Interviewer: The target is a CobW C-terminal domain-containing protein from Mycobacteriales.

Target sequence: MTFTAERPFHPERLEAALAQLQRLLRSKGFFWLASRPDLAAIWSQAGPNLTFEAGAYWSALDMPPGQELVFIGIKLDRPHVRDLLNSALLTDVELDAGPQAWLRYPDPFPHWGAAHEHA

Starting nanobody sequence, with each chain numbered sequentially: EVQLVESGGGLVQPGGSLRLSCTTSTSISSFASVGWYRQAPGKQRELVASITRLGLRFYADSMKGRFTISRDNARNTVFLEMNNLTTEDTAVYYCNAWRGDYSRLGEDYWGQGTQVTVSS

A model of the two together, with the target as the first chain:
């Protein structure tokens, strides 16, 4: 299953969505996180273990910011996974509020090394 | 006045196990995440494991399958179970707690660290 979108994820709602996605065999790709809006984030998951890492800046990529995630699982409930991930995307109101508002969203995900200390 | 106190470090032989504990002076559920980072001599501090308020667990790739993070909200304590230790796991292990506000970088809290030494 592939998930694509052209909106960032709300970090707190993404946490809630991921907490409900417990039986995935593997997932991977890149994603756009509203609380870290300048970097293409790298998503890697194998079984119960998640890794989020910083990738390149969106400005250095020949593509618009967005989501491209691949989910692989036995008996994967594709409509349910899609609904959870869609619920984590910014609404029209949140998108219009812009990056300065997004930086205030609670973000529970790990630090990306030294880059976090100098944002 | 947030204080983080690590314990459980020490000397262990290769293949051995340790359990690290970190106790917070405030409610552990007030943080967006708590976790463990480590720093070996001459290296940068690196993520070991993190657990979010909703229980989502993150690990660095090199720790997968050997280390387990958990927490006990009633005791304000986060744990790191470390198994199958090798000499490459020798480092100071730091507890970290973070409220999740990127607009105010540096608003996380660190313990003093506990030494883990893996040698025969």
């Amino acid at each position: 299953m592939t998930f694509t979108a052209e909106r960032p994820f709300h970090p707190e709602r993404l946490e809630a969505a991921l907490a409900q996605l417990q039986r995935l065999l593997r997932s991977k790709g890149f994603f756009w996180l509203a609380s870290r809006p300048d970097l293409a984030a790298i998503w890697s998951q194998a079984g119960p273990n998640l890794t989020f890492e910083a990738g390149a800046y969106w400005s250095a990529l020949d593509m618009p910011p967005g989501q491209e995630l691949v989910f692989i699982g036995i008996k994967l409930d594709r409509p349910h996974v899609r609904d959870l991930l869609n619920s984590a995307l910014l609404t029209d109101v949140e998108l219009d509020a812009g990056p300065q508002a997004w930086l205030r969203y609670p973000d529970p995900f790990p630090h990306w090394g030294a880059a976090h200390e100098h944002a | 006045e947030v204080q983080l106190v690590e314990s459980g470090g020490g000397l262990v032989q290769p293949g051995g196990s340790l359990r690290l504990s970190c106790t917070t002076s405030t409610s552990i559920s007030s943080f967006a995440s708590v976790g463990w980072y480590r720093q070996a001599p001459g290296k940068q501090r690196e993520l070991v494991a993190s657990i979010t308020r909703l229980g989502l667990r993150f690990y660095a790739d090199s720790m997968k399958g050997r280390f387990t993070i958990s927490r006990d909200n009633a005791r304000n304590t986060v744990f790191l179970e470390m198994n199958n230790l090798t000499t490459e796991d020798t480092a100071v292990y730091y507890c970290n707690a973070w409220r999740g506000d990127y607009s105010r970088l540096g608003e996380d809290y660190w313990g003093q660290g506990t030494q883990v030494t893996v040698s025969s």

All structures and outcomes here are computed predictions, not experimental measurements.

The first step is Y59R, in the binder's CDR2. What does it do?

Designer: Tyr59 rests against the target's Asn49, and its backbone hydrogen-bonds to the target's Leu50 and Thr51. The substitution is predicted to be tolerated, with no gain, so the starting design remains the running best. Arginine keeps all these contacts, probably because the hydrogen bonds do not involve its side chain.

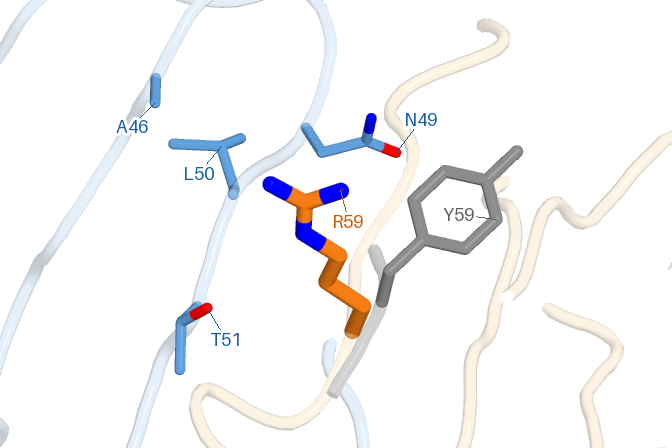
Y59R near target Ala46, Asn49, Leu50 and Thr51, with the old side chain gray, the new one orange and target residues blue. In every panel, a dashed line is a polar contact in that particular model; the text counts only contacts that most of the models share.

Interviewer: What about Y59H, replacing the same tyrosine beside target Asn49?

Designer: It is predicted to be harmless, and the running best stays. Histidine preserves the contacts and adds a hydrogen bond to target Asn49. That bond seems worth little, perhaps because it only replaces bonds to water.

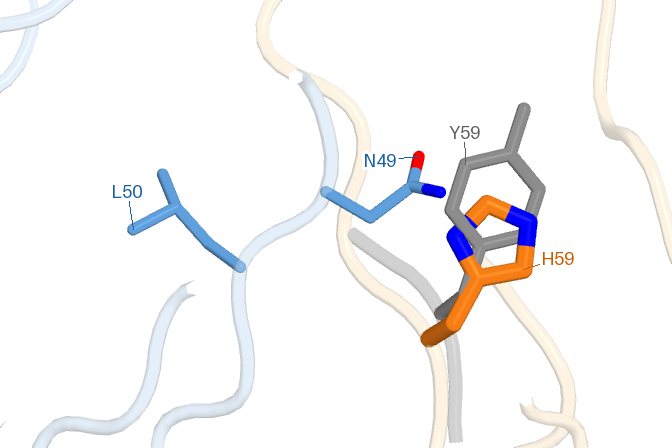
Y59H with target Asn49 and Leu50.

Interviewer: How does T52M fare, also in CDR2?

Designer: Thr52 hydrogen-bonds to target Glu15 and lies against both that residue and target Pro108. The result is a large predicted loss, and threonine stays. The variant cannot be placed reliably on the target, so its contacts are unknown. Methionine lacks the hydroxyl and may be too long for the space.

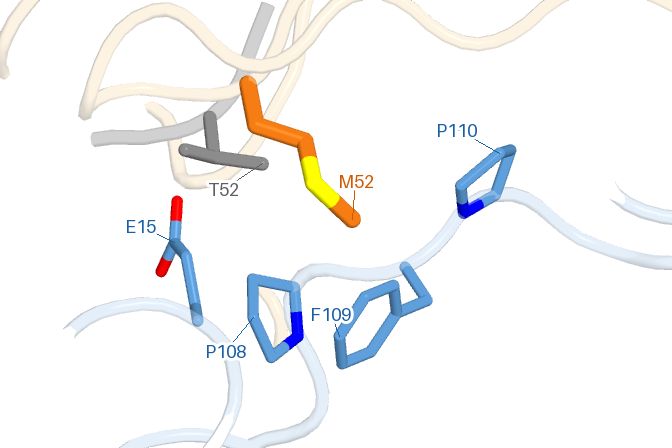
T52M with target Glu15, Pro108, Phe109 and Pro110.

Interviewer: In CDR3, Asp101 only grazes the target's Leu103 and Arg104. What happens with D101P?

Designer: It is predicted to be advantageous and joins the running best. Pro101 settles against target Arg104. Proline restricts the backbone, so it may hold the loop in a suitable shape while its ring supplies contact surface. The aspartate's charge apparently contributes little, despite the nearby arginine.

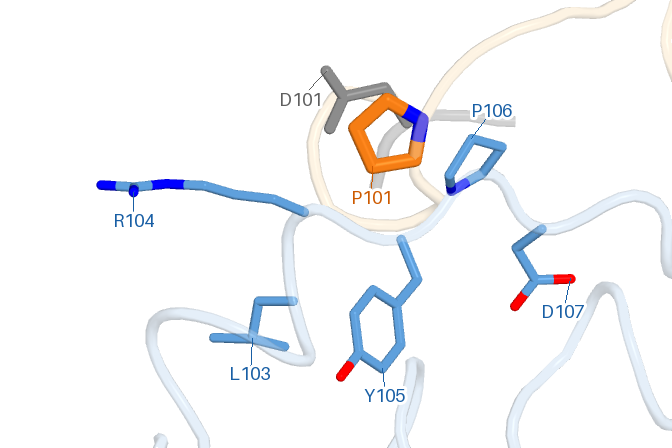
D101P beside the target stretch from Leu103 to Asp107.

Interviewer: And A32S, where the CDR1 alanine touches target Pro108?

Designer: This is a predicted gain, carried forward along with D101P. Ser32 touches the same proline, so the contacts do not explain the improvement.

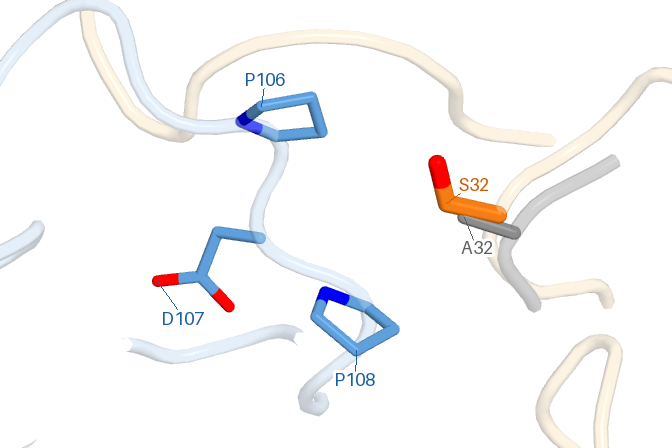
A32S with target Pro106, Asp107 and Pro108.

Interviewer: What does Y59T do on that background?

Designer: Here Tyr59 makes just its backbone bonds to target Leu50 and Thr51. Threonine is predicted to be neutral and is not adopted. It retains those bonds and touches target Asn49, while the binder's Arg57 gains a backbone bond to target Leu50. This pairing along a target strand seems not to need an aromatic ring at binder position 59.

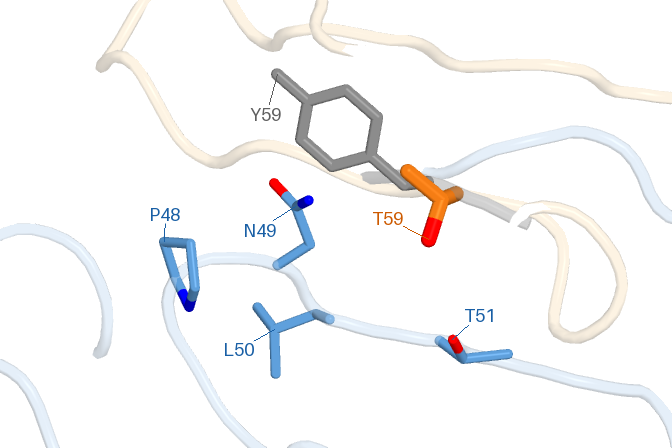
Y59T with target Pro48, Asn49, Leu50 and Thr51.

Interviewer: Y59R comes up again, replacing that backbone-bonded tyrosine with Ser32 and Pro101 now in the binder. What is the outcome?

Designer: Again it is predicted to be tolerated, leaving the running best unchanged. Arginine makes the same contacts as threonine, and the bond from binder Arg57 to target Leu50 appears too. The binder's Leu56 loses touch with target Gln22, with no evident net cost.

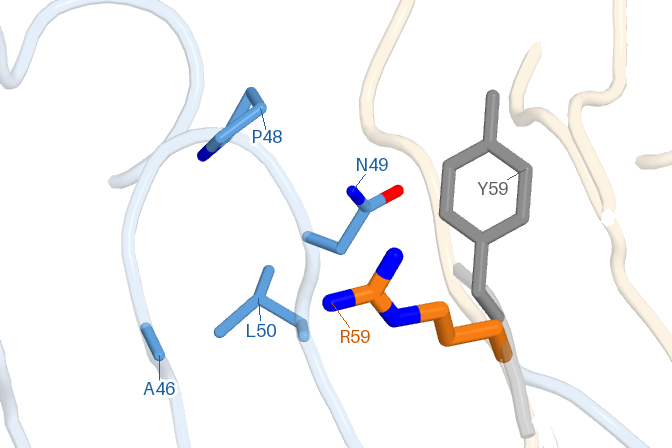
Y59R with target Ala46, Pro48, Asn49 and Leu50.

Interviewer: What does L56Y change in CDR2?

Designer: Leu56 nestles among the target's Glu15, Leu18, Gln22 and Leu50, bridging a helix and a strand. Tyrosine is predicted to destabilize the complex, so leucine stays. Of those partners, Tyr56 keeps only Leu18 and Leu50, and the binder's Tyr59 loses its backbone bonds to target Leu50 and Thr51. The larger, stiffer ring may push CDR2 away from the strand.

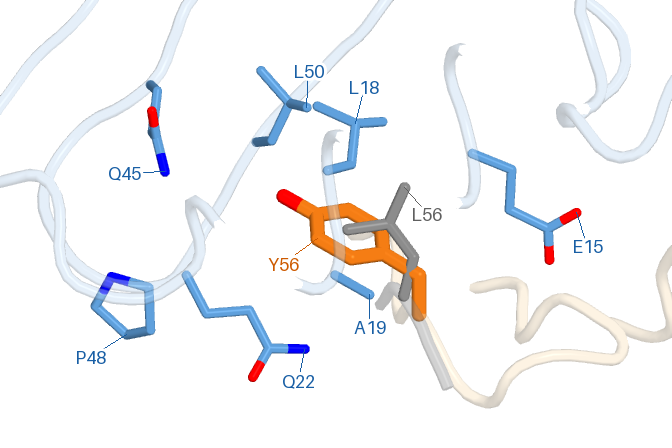
L56Y with target Glu15, Leu18, Ala19, Gln22 and Leu50.

Interviewer: The next step is a pair, Y59Q/N96L. Where do they sit, and how do they fare?

Designer: Tyr59 has its backbone bonds to target Leu50 and Thr51, while Asn96, in CDR3, scarcely reaches target His111. Together the substitutions are predicted to stabilize the complex, and both enter the running best.

Gln59 keeps the backbone bonds and touches target Asn49, and Leu96 lies against target His111. The binder's Arg57 bonds to the backbone of target Leu50. Its Trp98 gains contact with target Pro108 and a hydrogen bond to the backbone of target Phe109, while its Tyr37 and Trp110 stop leaning on target His111.

Leucine may give the histidine ring a better nonpolar surface, which would fit the indifference of position 59 so far. Neither substitution appears alone, however, so the credit belongs to the pair.

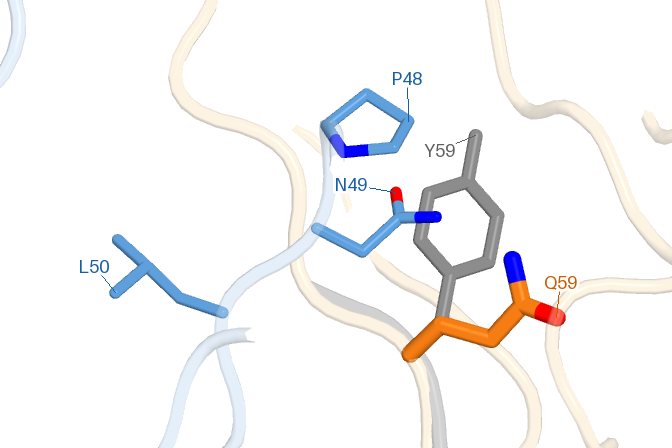
Y59Q with target Pro48, Asn49 and Leu50.

Interviewer: What about S33E/P101L, spanning CDR1 and CDR3?

Designer: Ser33 hydrogen-bonds to the backbone of target Pro108, and Pro101 now rests on target Arg104 and Tyr105. The pair is predicted to be severely damaging and is dropped. No dependable binding arrangement emerges. Glutamate cannot normally donate a hydrogen bond as serine does, and leucine removes proline's restraint on the loop. Either or both could be responsible.

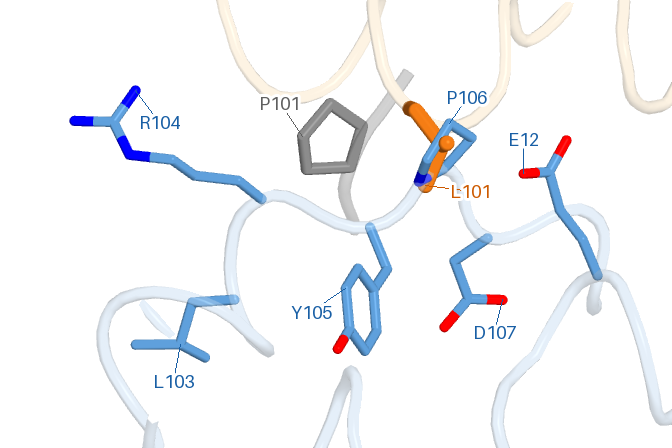
P101L overlaid on the earlier design's pose, with target Glu12 and Leu103 to Asp107.

Interviewer: In CDR2, Arg57 pairs backbone to backbone with target Leu50. What does R57K do?

Designer: It is predicted to be harmless, though it does not displace the running best. Lysine keeps the positive charge and the bond, as one might expect of a main-chain interaction. Elsewhere, binder Leu105 comes against target Arg104, and binder Asp108 sits less closely on target His111.

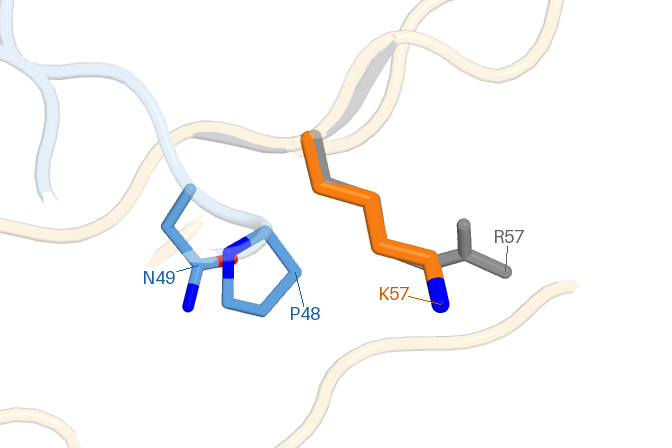
R57K with target Pro48 and Asn49.

Interviewer: And D108N, where the CDR3 aspartate both touches and hydrogen-bonds to target His111?

Designer: The prediction is essentially unchanged, and aspartate stays. Asparagine keeps the hydrogen bond while giving up the close packing. That suggests a polar partner for the histidine is enough here, without a negative charge.

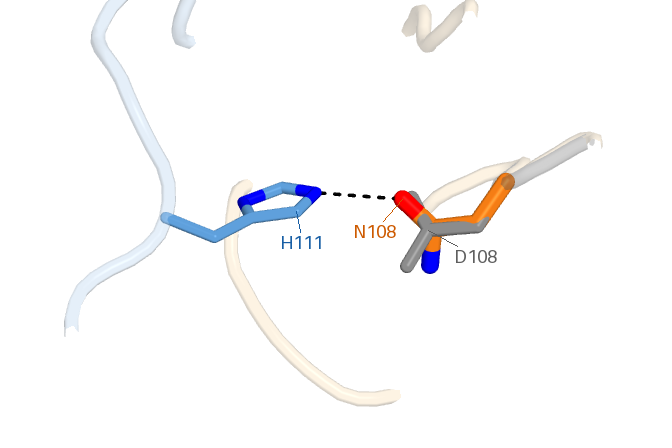
D108N with target His111.

Interviewer: Ser103 of CDR3 just brushes the target's Leu103 and His118. How does S103Q turn out?

Designer: Glutamine is predicted to be tolerated but is not carried forward. It makes only a glancing contact with target Ala115, and binder Leu105 picks up target Leu103. The position probably lies too near the rim of the interface for this exchange to matter.

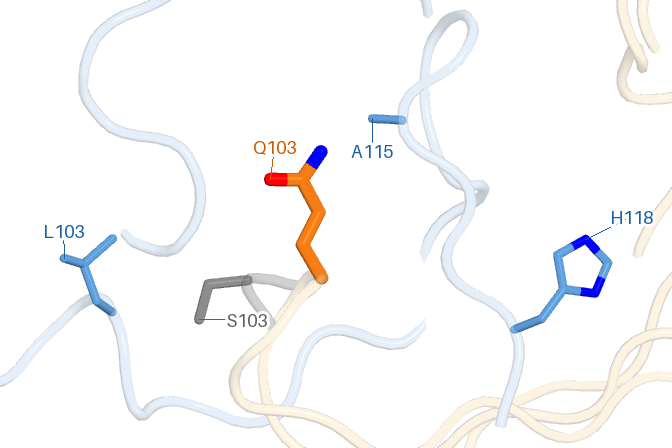
S103Q with target Leu103, Ala115 and His118.

Interviewer: What happens with G100E/R104W, both in CDR3?

Designer: Gly100 forms a backbone-to-backbone hydrogen bond with target Asp107, and the binder's Arg104 touches target Ala119. The pair is predicted to be harmful, so the running best stands. Glu100 lacks that bond and only skims target Pro106 and Asp107, while Trp104 lies against target His118. Binder Trp98 also loses its bond to target Phe109, and binder Asp108 its packing with target His111.

A negative side chain near the target's aspartate may disturb the loop, but its effect cannot be separated from that of the new tryptophan.

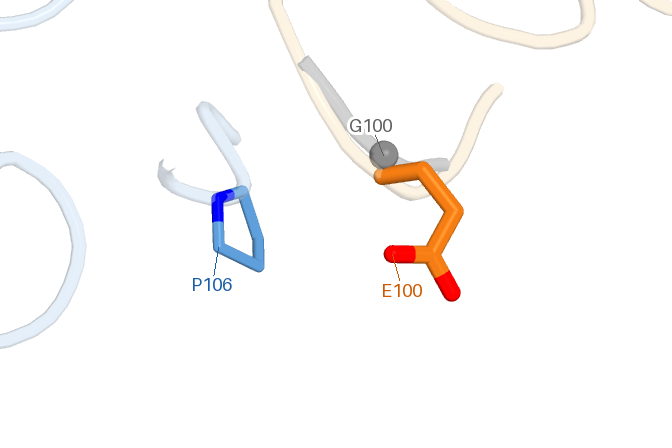
G100E with target Pro106.

Interviewer: T52D replaces the threonine that bonds to target Glu15 and touches target Pro108. What is predicted?

Designer: A large predicted loss, so Thr52 stays. The variant has no trustworthy placement from which to read contacts. Aspartate is close to threonine in size, but it would put a negative charge beside the target's glutamate. Like methionine, it also removes the hydroxyl, which may be their shared problem.

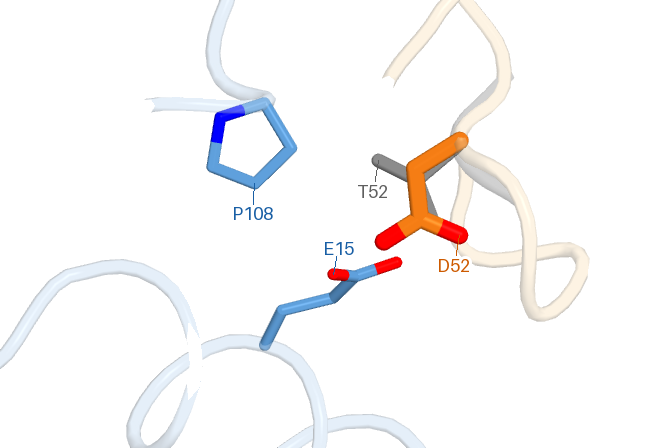
T52D overlaid on the earlier design's pose, with target Glu15 and Pro108.

Interviewer: T52Y/R53G changes that same threonine and its CDR2 neighbor, which hardly meets target Glu15. How does it fare?

Designer: It is predicted to be strongly damaging and is set aside, again with no reliable picture of the complex. Tyrosine has a hydroxyl, but on a long ring that probably cannot put it where threonine does. Glycine could also loosen the loop, so this step does not isolate position 52.

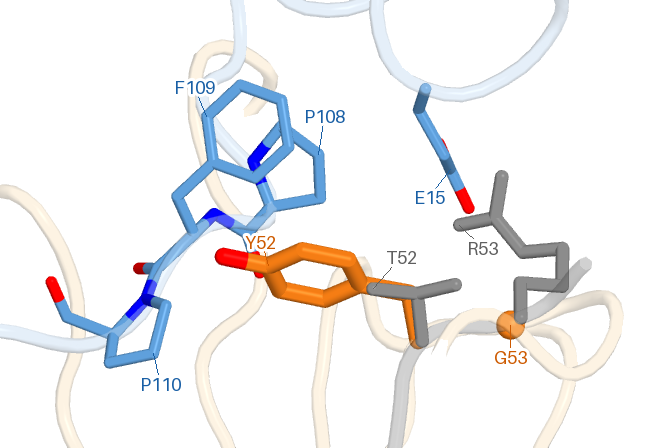
T52Y/R53G overlaid on the earlier design's pose, with target Glu15, Pro108, Phe109 and Pro110.

Interviewer: What about G100I, at the glycine whose backbone bonds to target Asp107?

Designer: Isoleucine is predicted to destabilize the complex and is not kept. It touches target Arg104, and the backbone bond to target Asp107 passes to binder Arg99. Binder Pro101 loses target Arg104, and binder Tyr102 loses target Arg36 and Asp107. New contacts from binder Ser33 to target Pro108 and from binder Arg53 to target Glu15 do not compensate. Both replacements of Gly100 lose that position's backbone bond, suggesting that the loop fits best without a side chain there.

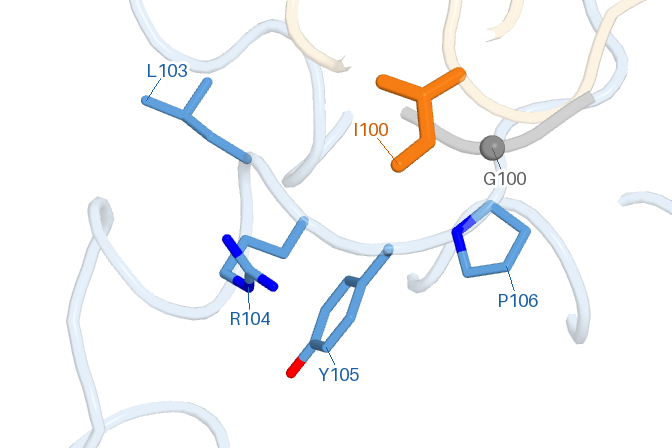
G100I with target Leu103, Arg104, Tyr105 and Pro106.

Interviewer: Which design is the best overall?

Designer: The one carrying A32S/Y59Q/N96L/D101P. It is a large predicted gain over the start, and its interface is modelled with confidence.

Final sequence: EVQLVESGGGLVQPGGSLRLSCTTSTSISSFSSVGWYRQAPGKQRELVASITRLGLRFQADSMKGRFTISRDNARNTVFLEMNNLTTEDTAVYYCLAWRGPYSRLGEDYWGQGTQVTVSS

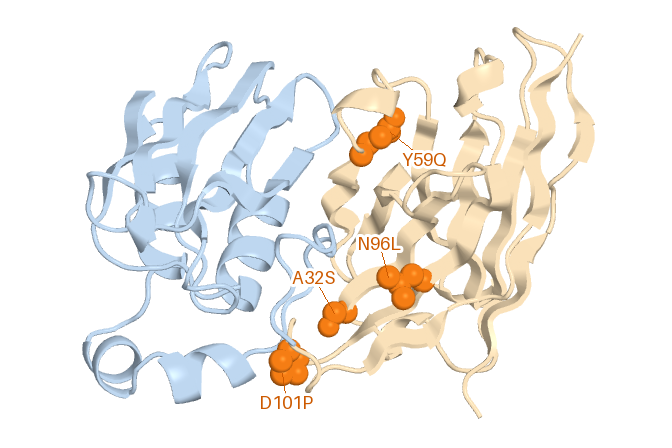
The whole final complex, with the target pale blue, the binder pale orange and the side chains that differ from the start as orange spheres.

Interviewer: What does this target want from a binder?

Designer: The predictions favor a binder that grips the target loop from Asp107 to His111 while CDR2 covers the target's Glu15 helix and Leu50 strand. The binder's Phe58 and Trp98 supply broad aromatic contact, and its Ser33 and Tyr37 bond to the loop's backbone, although none of these is varied alone.

In the binder's CDR2, they favor a small hydrogen-bond donor, threonine, at 52 and leucine over tyrosine at 56. Positions 57 and 59 work mainly through their backbones and accept the alternatives tried. In CDR1, serine is preferred to alanine at 32. In CDR3, the preference is for glycine at 100, proline at 101 and a hydrogen-bonding side chain at 108, with leucine at 96 supported only alongside Gln59.

The changes to avoid, on these predictions, are bulk or negative charge at binder position 52, a large ring at 56, a side chain at 100 and the combination S33E/P101L.